# Substitutions in a minibinder against chloramphenicol acetyltransferase

The target is a chloramphenicol acetyltransferase from Bacteroidota, a member of the enzyme family that inactivates chloramphenicol by acetylation. Its site spans helices, strands and loops, and combines aromatic and aliphatic side chains with charged residues and exposed backbone.

Target sequence: MKIIDLENWNRKEHFEFFSKMESPYFGFTTEVDCTKAYNHAKENGDSFFATYLHRSMIAVNTVDELKLRIIDGEVILYDTIHAGSTIGRADGTFGFAFIPFSPDFRVFNATMQKEIEAVQQSSGLRLNNGDLGKDLIRHTTIPWNSFSALLHPTSFNNSESVPKITFGKFSIRDGKKYLPVSVEAHHGLADGLHLARYLEEFQKQLDGELL

Starting sequence of the 67-residue helical binder: MSPIEELRLLLNWFSPQFARLVDEVRRALGDPEAFDRAFAEVRRELELDEDAQRIVERIYEELKRQQ

The two are predicted to dock like this:
Amino acid sequence: MKIIDLENWNRKEHFEFFSKMESPYFGFTTEVDCTKAYNHAKENGDSFFATYLHRSMIAVNTVDELKLRIIDGEVILYDTIHAGSTIGRADGTFGFAFIPFSPDFRVFNATMQKEIEAVQQSSGLRLNNGDLGKDLIRHTTIPWNSFSALLHPTSFNNSESVPKITFGKFSIRDGKKYLPVSVEAHHGLADGLHLARYLEEFQKQLDGELL
Amino acid sequence: MSPIEELRLLLNWFSPQFARLVDEVRRALGDPEAFDRAFAEVRRELELDEDAQRIVERIYEELKRQQ
Repeated sequence: MKIIDLENWNRKEHFEFFSKMESPYFGFTTEVDCTKAYNHAKENGDSFFATYLHRSMIAVNTVDELKLRIIDGEVILYDTIHAGSTIGRADGTFGFAFIPFSPDFRVFNATMQKEIEAVQQSSGLRLNNGDLGKDLIRHTTIPWNSFSALLHPTSFNNSESVPKITFGKFSIRDGKKYLPVSVEAHHGLADGLHLARYLEEFQKQLDGELL
Repeated sequence: MSPIEELRLLLNWFSPQFARLVDEVRRALGDPEAFDRAFAEVRRELELDEDAQRIVERIYEELKRQQ
């Protein structure tokens, strides 16, 4: 990880301006074409959930502004961002999974499947050291609804800087599958351009083959 | 593999958030009205995928026959 030199950072004034807001998070909800990724997952016998989560995390790790965090007043650029996610249980509650990022889908998926099982055998929130760290994206999936807008709970801490990504239920239009995605980030660390770059890269990843 | 385990794998392929649906079907075995209600929810959640619907209906008939 690397400490940003605030005095020479071209976004210093943006960071200071937005960090003074009581609710500095912004974001948008849009859709991505997941048709090719869906078909590749079916052909390979791979989880569709694991497939799009992994391709999203590849995209996250290509956008430096999504790897920035506020730690004790400093701005830190992490080398690698990992995936945190809510996972549902049989009793209707959820717990937290933490999946270390790997560019190798098979490694990522194997860890994710173990984490899903562990959450489902646990109770309560199941927070772990990975979930308490800052080098992650906080995910959830709302598979019951093809949402067009989303609001998250407000952070209790103005220094919170972990981005949130939420996926929904895909819809079908003109023979293609569209997956809702909501992205929220701290506006002192990122702008709309950076969220757009994430989405552009995510779409490229969804269109690519797994090999 | 049992029909319940097959249903679990199918739903988990889409999302691990569907764990509750599998449990509802399992708990409804032996009660035909509850079973049909639980499976109606499974159908609704997977309605946009024709391959999944065919698998769901095969699992439904197999579980119904075993009751």

All structures and binding effects described here are computed and would need confirmation by experiment. Each mutant is compared with the parent sequence, meaning the best design up to that point.

## Binder helix 2 and the end of helix 1

A19W replaces binder Ala19, which rests against target Arg89. The mutant is predicted to lose much of its affinity, and no reliable bound arrangement emerges. The space beside this target strand probably suits a methyl group but cannot hold an indole ring.

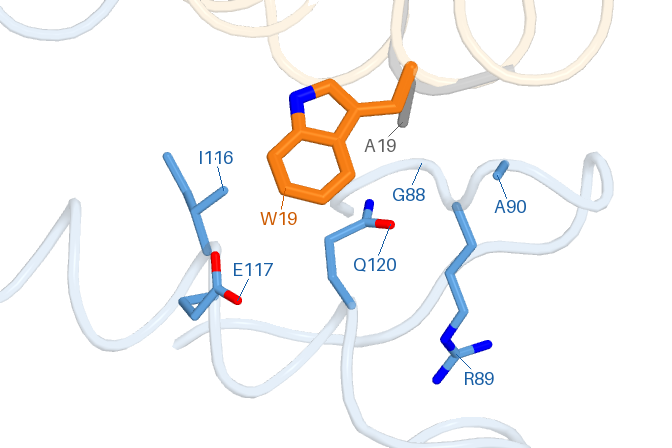
A19W near target Gly88, Arg89 and Ala90, with the old side chain in gray, the new one in orange and target residues in blue. Each close-up shows one of several predicted models, with close polar atoms joined by dashes; the description keeps to bonds found in a majority of the models.

P16L alters binder Pro16, which sits at the start of helix 2 against target Phe49, Ile87 and Ile116. Modelling suggests that it renders the binder far less potent at binding, with no well-defined complex. Leucine is also hydrophobic, so proline's compact shape or backbone constraint is the likely requirement.

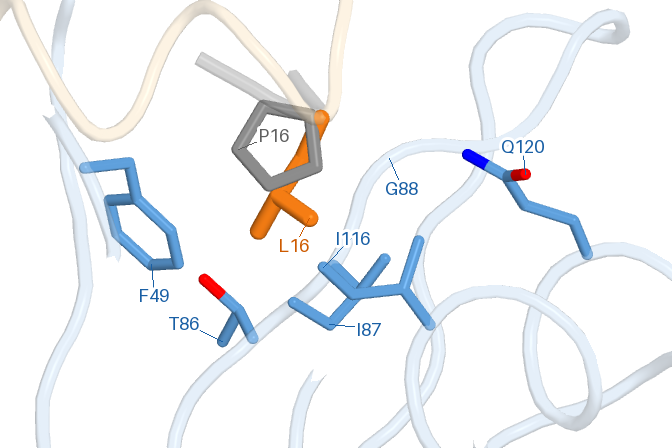
P16L laid onto the parent pose, with target Phe49, Ile87 and Ile116.

W13Y/A19W combines tryptophan at position 19 with a substitution of binder Trp13, which lies against target Tyr38, Ala41, Lys42, Ser47 and Phe48 and hydrogen-bonds to the Asp46 backbone. The mutant shows far poorer predicted binding and cannot be placed reliably on the target. A19W behaves this way alone, so the effect of W13Y is unresolved.

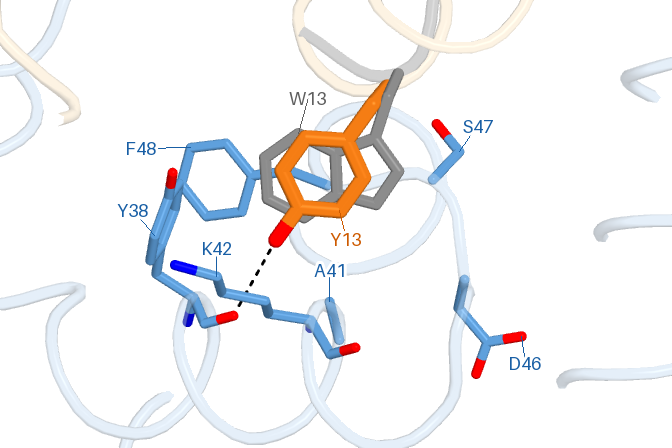
W13Y among target Tyr38, Lys42, Asp46 and Phe48.

R20Y replaces binder Arg20, which only grazes target Arg89, Ala90, Gly92 and Trp144. The mutant is expected to gain affinity and becomes the parent sequence. Tyr20 contacts target Trp144 and hydrogen-bonds to it, while binder Glu45 loses its salt bridge to target Lys169. The gain may reflect better packing, removal of a positive charge near target Arg89, or both.

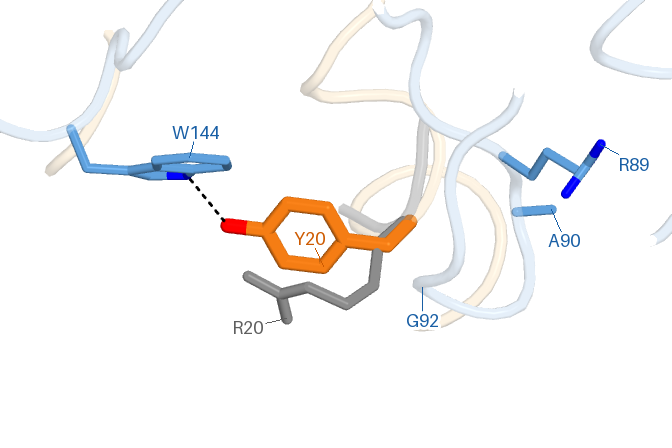
R20Y beside target Arg89, Ala90, Gly92 and Trp144.

## Acidic binder residues facing the target loops

E45R reverses the charge of binder Glu45, a helix 3 residue that leans on target Trp144. The substitution is predicted to leave the binder about equally potent at binding and is not kept. Arg45 makes the same contact, suggesting that a long side chain of either charge serves here.

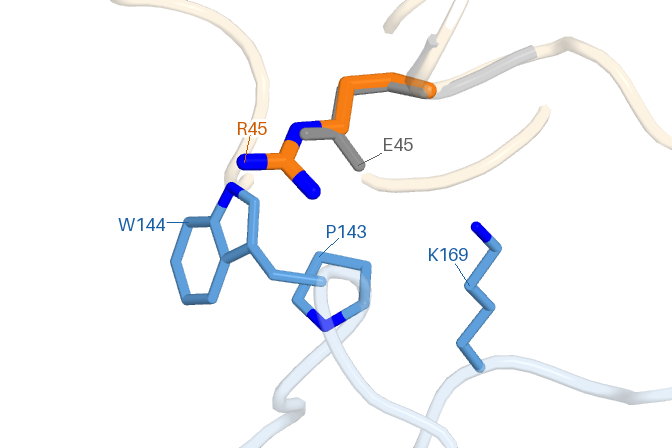
E45R with target Pro143, Trp144 and Lys169.

D23G removes the side chain of binder Asp23, which meets target Ala90 from helix 2. The mutant shows better computed binding and is carried forward. Gly23 hardly reaches Ala90, but binder Arg8 now forms a salt bridge with target Glu117 and a hydrogen bond with Gln120. Against this, binder Glu5 approaches the like-charged Glu117, and binder Gln17 and Glu45 lose a hydrogen bond to target Thr141 and contact with Trp144, respectively. Removing the aspartate may let the binder settle differently, although these mixed changes offer no simple explanation.

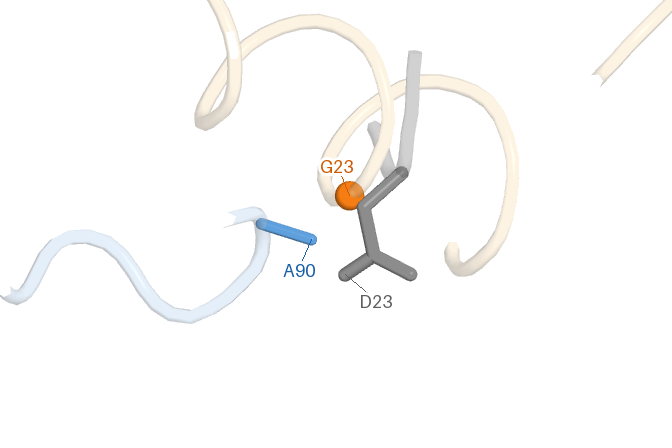
D23G opposite target Ala90.

## Around the turn between binder helices 1 and 2

F14L replaces binder Phe14, which touches target Tyr38. The mutant is predicted to lose affinity. Leu14 contacts target Phe48 instead, and this hydrophobic contact apparently does not make up for the aromatic pairing with Tyr38.

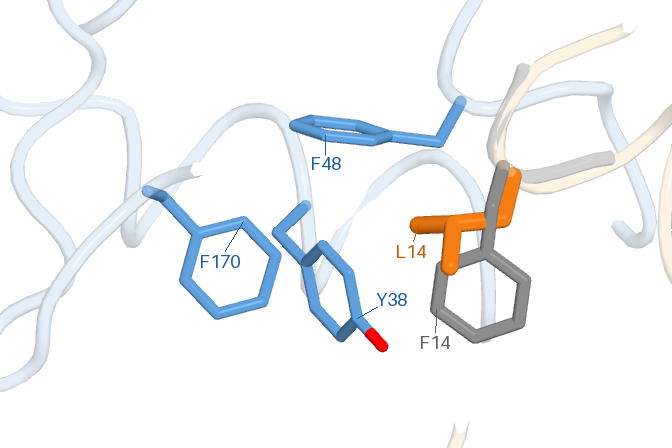
F14L with target Tyr38, Phe48 and Phe170.

P16Y acts on binder Pro16, which in this parent sequence contacts target Phe49, Ile87 and Ile116 and shares a backbone hydrogen bond with Gly88. The substitution is expected to make the binder far less potent at binding. The model gives no dependable complex, plausibly because tyrosine reproduces neither the fit nor the rigidity of the proline ring.

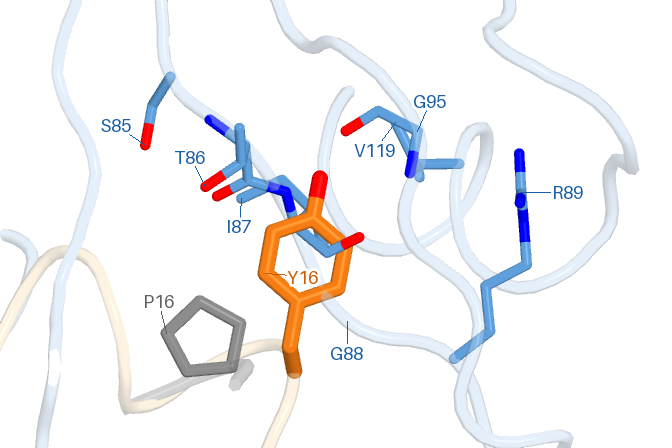
P16Y laid onto the parent pose, with target Thr86, Ile87, Gly88 and Arg89.

W13N puts a small amide in place of binder Trp13, whose contacts run from target Tyr38, Ala41 and Lys42 to Asp46, Ser47 and Phe48. The mutant shows essentially unchanged predicted binding, and the parent sequence stands. Asn13 keeps the backbone hydrogen bonds to target Phe48 and Phe49, touches Ser47 and adds a backbone hydrogen bond there, although binder Pro16, Gln17 and Phe18 lose some contacts. The backbone at position 13 may therefore matter more than the large ring.

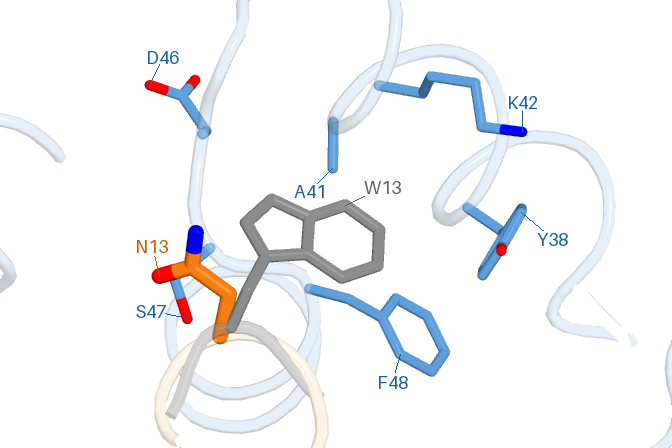
W13N among target Tyr38, Lys42, Ser47 and Phe48.

Y20I/E47Q changes binder Tyr20, the partner of target Trp144, and binder Glu47, which only brushes target Lys169. The mutant is predicted to keep roughly the affinity of the parent sequence and is not adopted. Ile20 retains a backbone hydrogen bond with target Arg89 and rests on Gly92, while Gln47 has no lasting contact. Nearby contacts rearrange, and binder Arg27 gains a hydrogen bond to the target Ala90 backbone. The tyrosine's bond to Trp144 thus seems replaceable, though the two substitutions could offset each other.

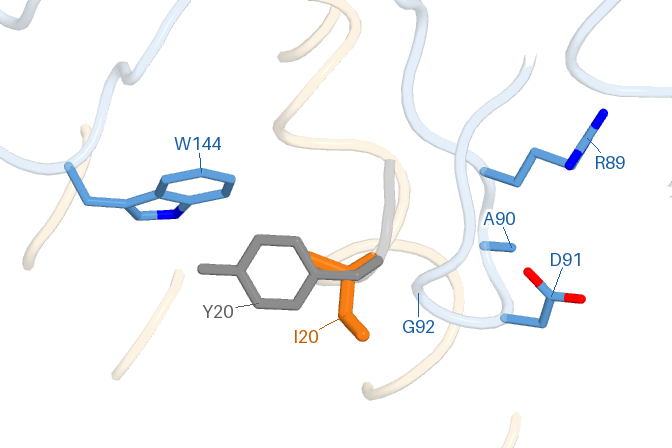
Y20I beside target Arg89, Gly92 and Trp144.

P16G removes the ring that binder Pro16 presents to target Phe49, Ile87 and Ile116. By the computed estimate, it renders the binder far less potent at binding, and the bound position is uncertain. Smaller and larger replacements fare alike, suggesting that proline supplies both a close hydrophobic fit and a fixed start to helix 2.

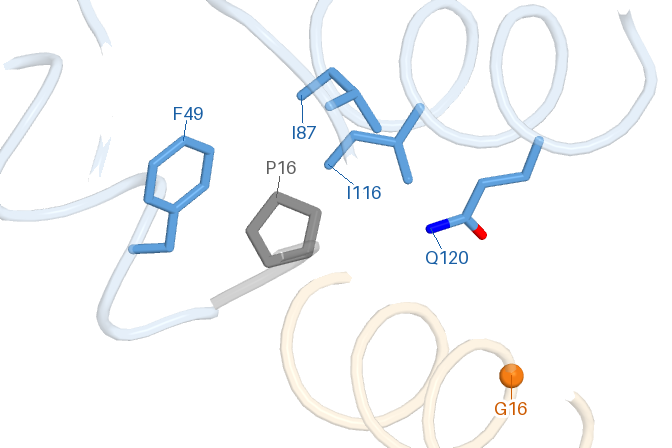
P16G laid onto the parent pose, with target Phe49, Ile87 and Ile116.

Q17I replaces binder Gln17, which hydrogen-bonds to target Thr86, Thr140 and the Gly88 backbone while lying against Thr141, Pro143 and Trp144. The mutant shows far poorer modelled binding. Ile17 touches only Thr141 and Pro143, and binder Ser15 and Phe18 lose contact with target Pro143 and Trp144, respectively. Binder Glu45 regains its salt bridge to target Lys169, but this probably cannot compensate for leaving the glutamine's polar partners facing a hydrocarbon.

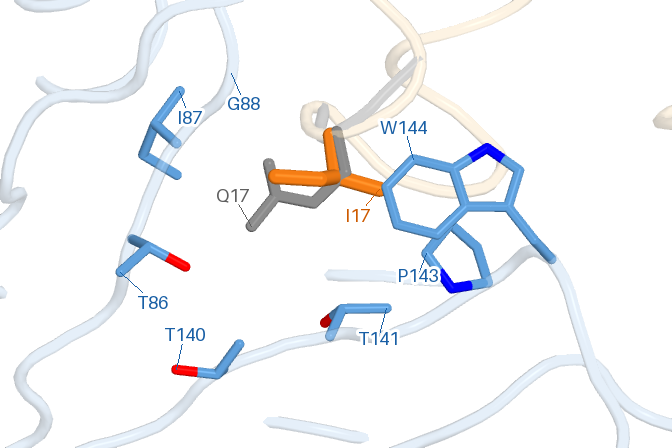
Q17I among target Thr86, Gly88, Thr140, Thr141 and Pro143.

F14M/F18H changes binder Phe14, next to target Tyr38, and binder Phe18, which rests on target Pro143 and Trp144. The mutant is expected to lose affinity. Met14 contacts target Phe48 and Phe170, His18 keeps only Pro143, and binder Trp13 loses packing with target Ala41 and Asp46. The departure from Tyr38 resembles F14L and may contribute, but neither substitution is tested alone.

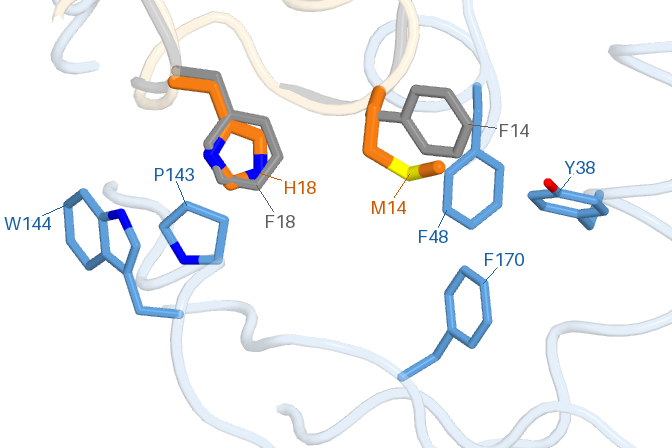
F14M/F18H with target Tyr38, Phe48, Pro143, Trp144 and Phe170.

## Binder helix 1 and the loop regions of the site

E47D shortens binder Glu47, a loop residue in marginal contact with target Lys169. The substitution is predicted to leave the binder about as potent at binding as before and is not retained. Asp47 forms a salt bridge with Lys169, whose benefit may be cancelled by the cost of displacing water from both charges.

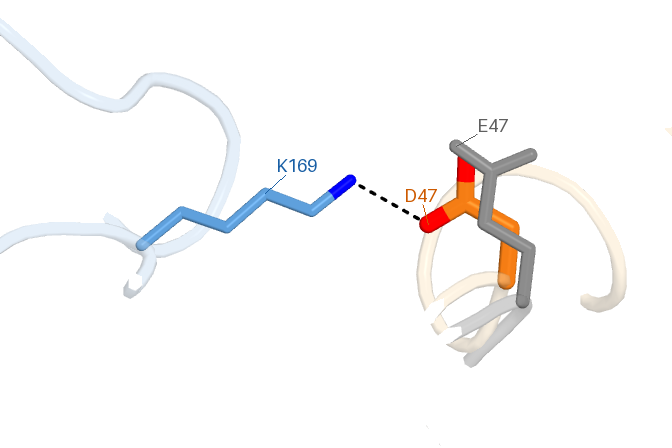
E47D opposite target Lys169.

R8P replaces binder Arg8, which pairs with target Glu117 and hydrogen-bonds to Gln120. The mutant shows about the same computed binding, so the parent sequence stays. Pro8 makes no persistent target contact, and binder Asn12 also loses its bond to Gln120. These losses may be balanced as binder Glu5 moves away from target Glu117 and binder Arg27 bonds to the target Ala90 backbone.

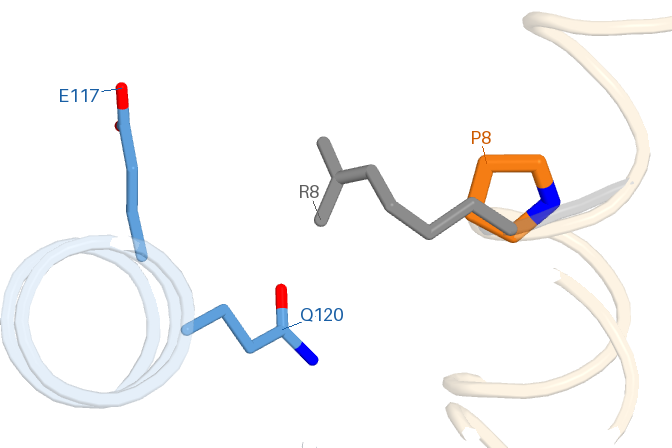
R8P near target Glu117 and Gln120.

N12A removes the amide of binder Asn12, which hydrogen-bonds to target Gln120. The mutant is predicted to keep similar affinity and is not carried forward. Ala12 only skims target Ser47, and binder Arg8 loses its links to target Glu117 and Gln120, while the like-charge approach of binder Glu5 also disappears. As with R8P, this polar patch appears to contribute little overall.

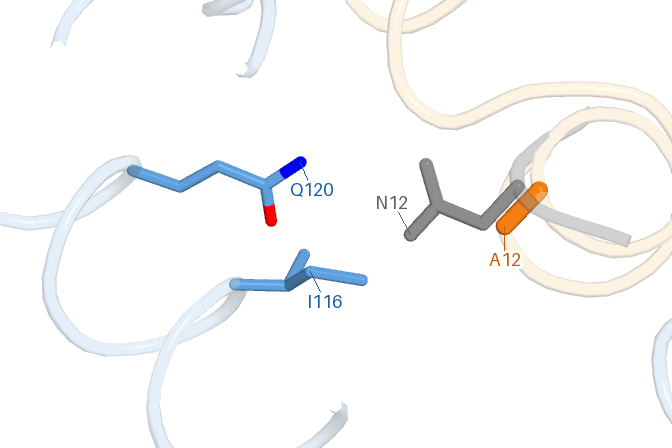
N12A near target Ile116 and Gln120.

F18Y/L48D changes binder Phe18, which lies on target Pro143 and Trp144, and binder Leu48, which contacts target Phe170 and Ile172. Modelling suggests that the pair renders the binder more potent at binding, and both substitutions are kept. Tyr18 gives up Trp144 but stays on Pro143 and hydrogen-bonds to its backbone. Asp48 keeps only Ile172, and binder Glu45 regains its salt bridge with target Lys169. The new hydrogen bond and the added negative charge near Lys169 are both plausible causes, and their effects cannot be separated.

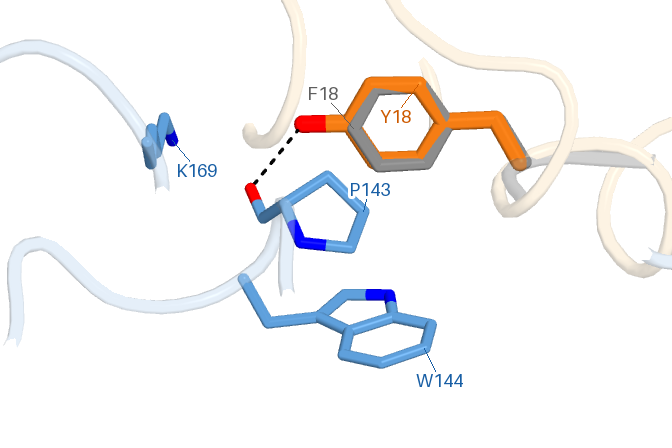
F18Y with target Pro143, Trp144 and Lys169.

## The interface as a whole

The best design carries F18Y/R20Y/D23G/L48D. It is predicted to bind far better than the starting design, and its interface is modelled with confidence.

Final sequence: MSPIEELRLLLNWFSPQYAYLVGEVRRALGDPEAFDRAFAEVRRELEDDEDAQRIVERIYEELKRQQ

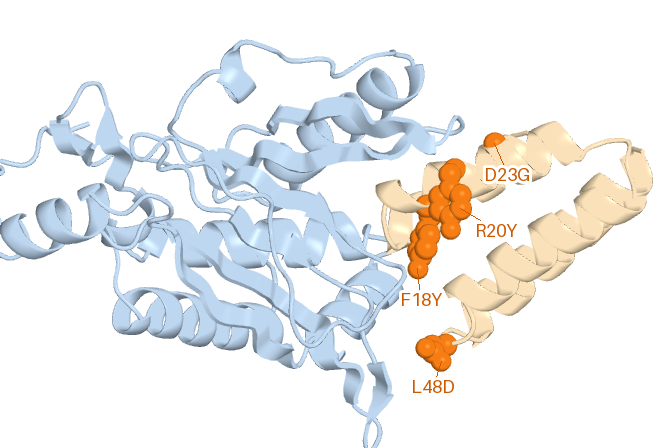
The final complex, with the target in pale blue, the binder in pale orange and side chains that differ from the start as orange spheres.

The predictions favor an interface centered on the start of binder helix 2: proline at 16 against target Phe49, Ile87 and Ile116, glutamine at 17 bonding to target Thr86, Gly88 and Thr140, and a small residue at 19 beside target Arg89. They also favor phenylalanine at binder position 14 against target Tyr38, an uncharged packing residue such as tyrosine over arginine at 20, and glycine over aspartate at 23. Binder Tyr18 and Asp48 are favored as a pair.

Binder positions 8, 12, 45 and 47 tolerate the substitutions tried, and position 13 accepts asparagine with its backbone hydrogen bonds to target Phe48 and Phe49 intact. The predictions argue against replacing binder Pro16, exchanging Gln17 for a nonpolar residue, placing a bulky ring at 19 or trading Phe14 for an aliphatic side chain.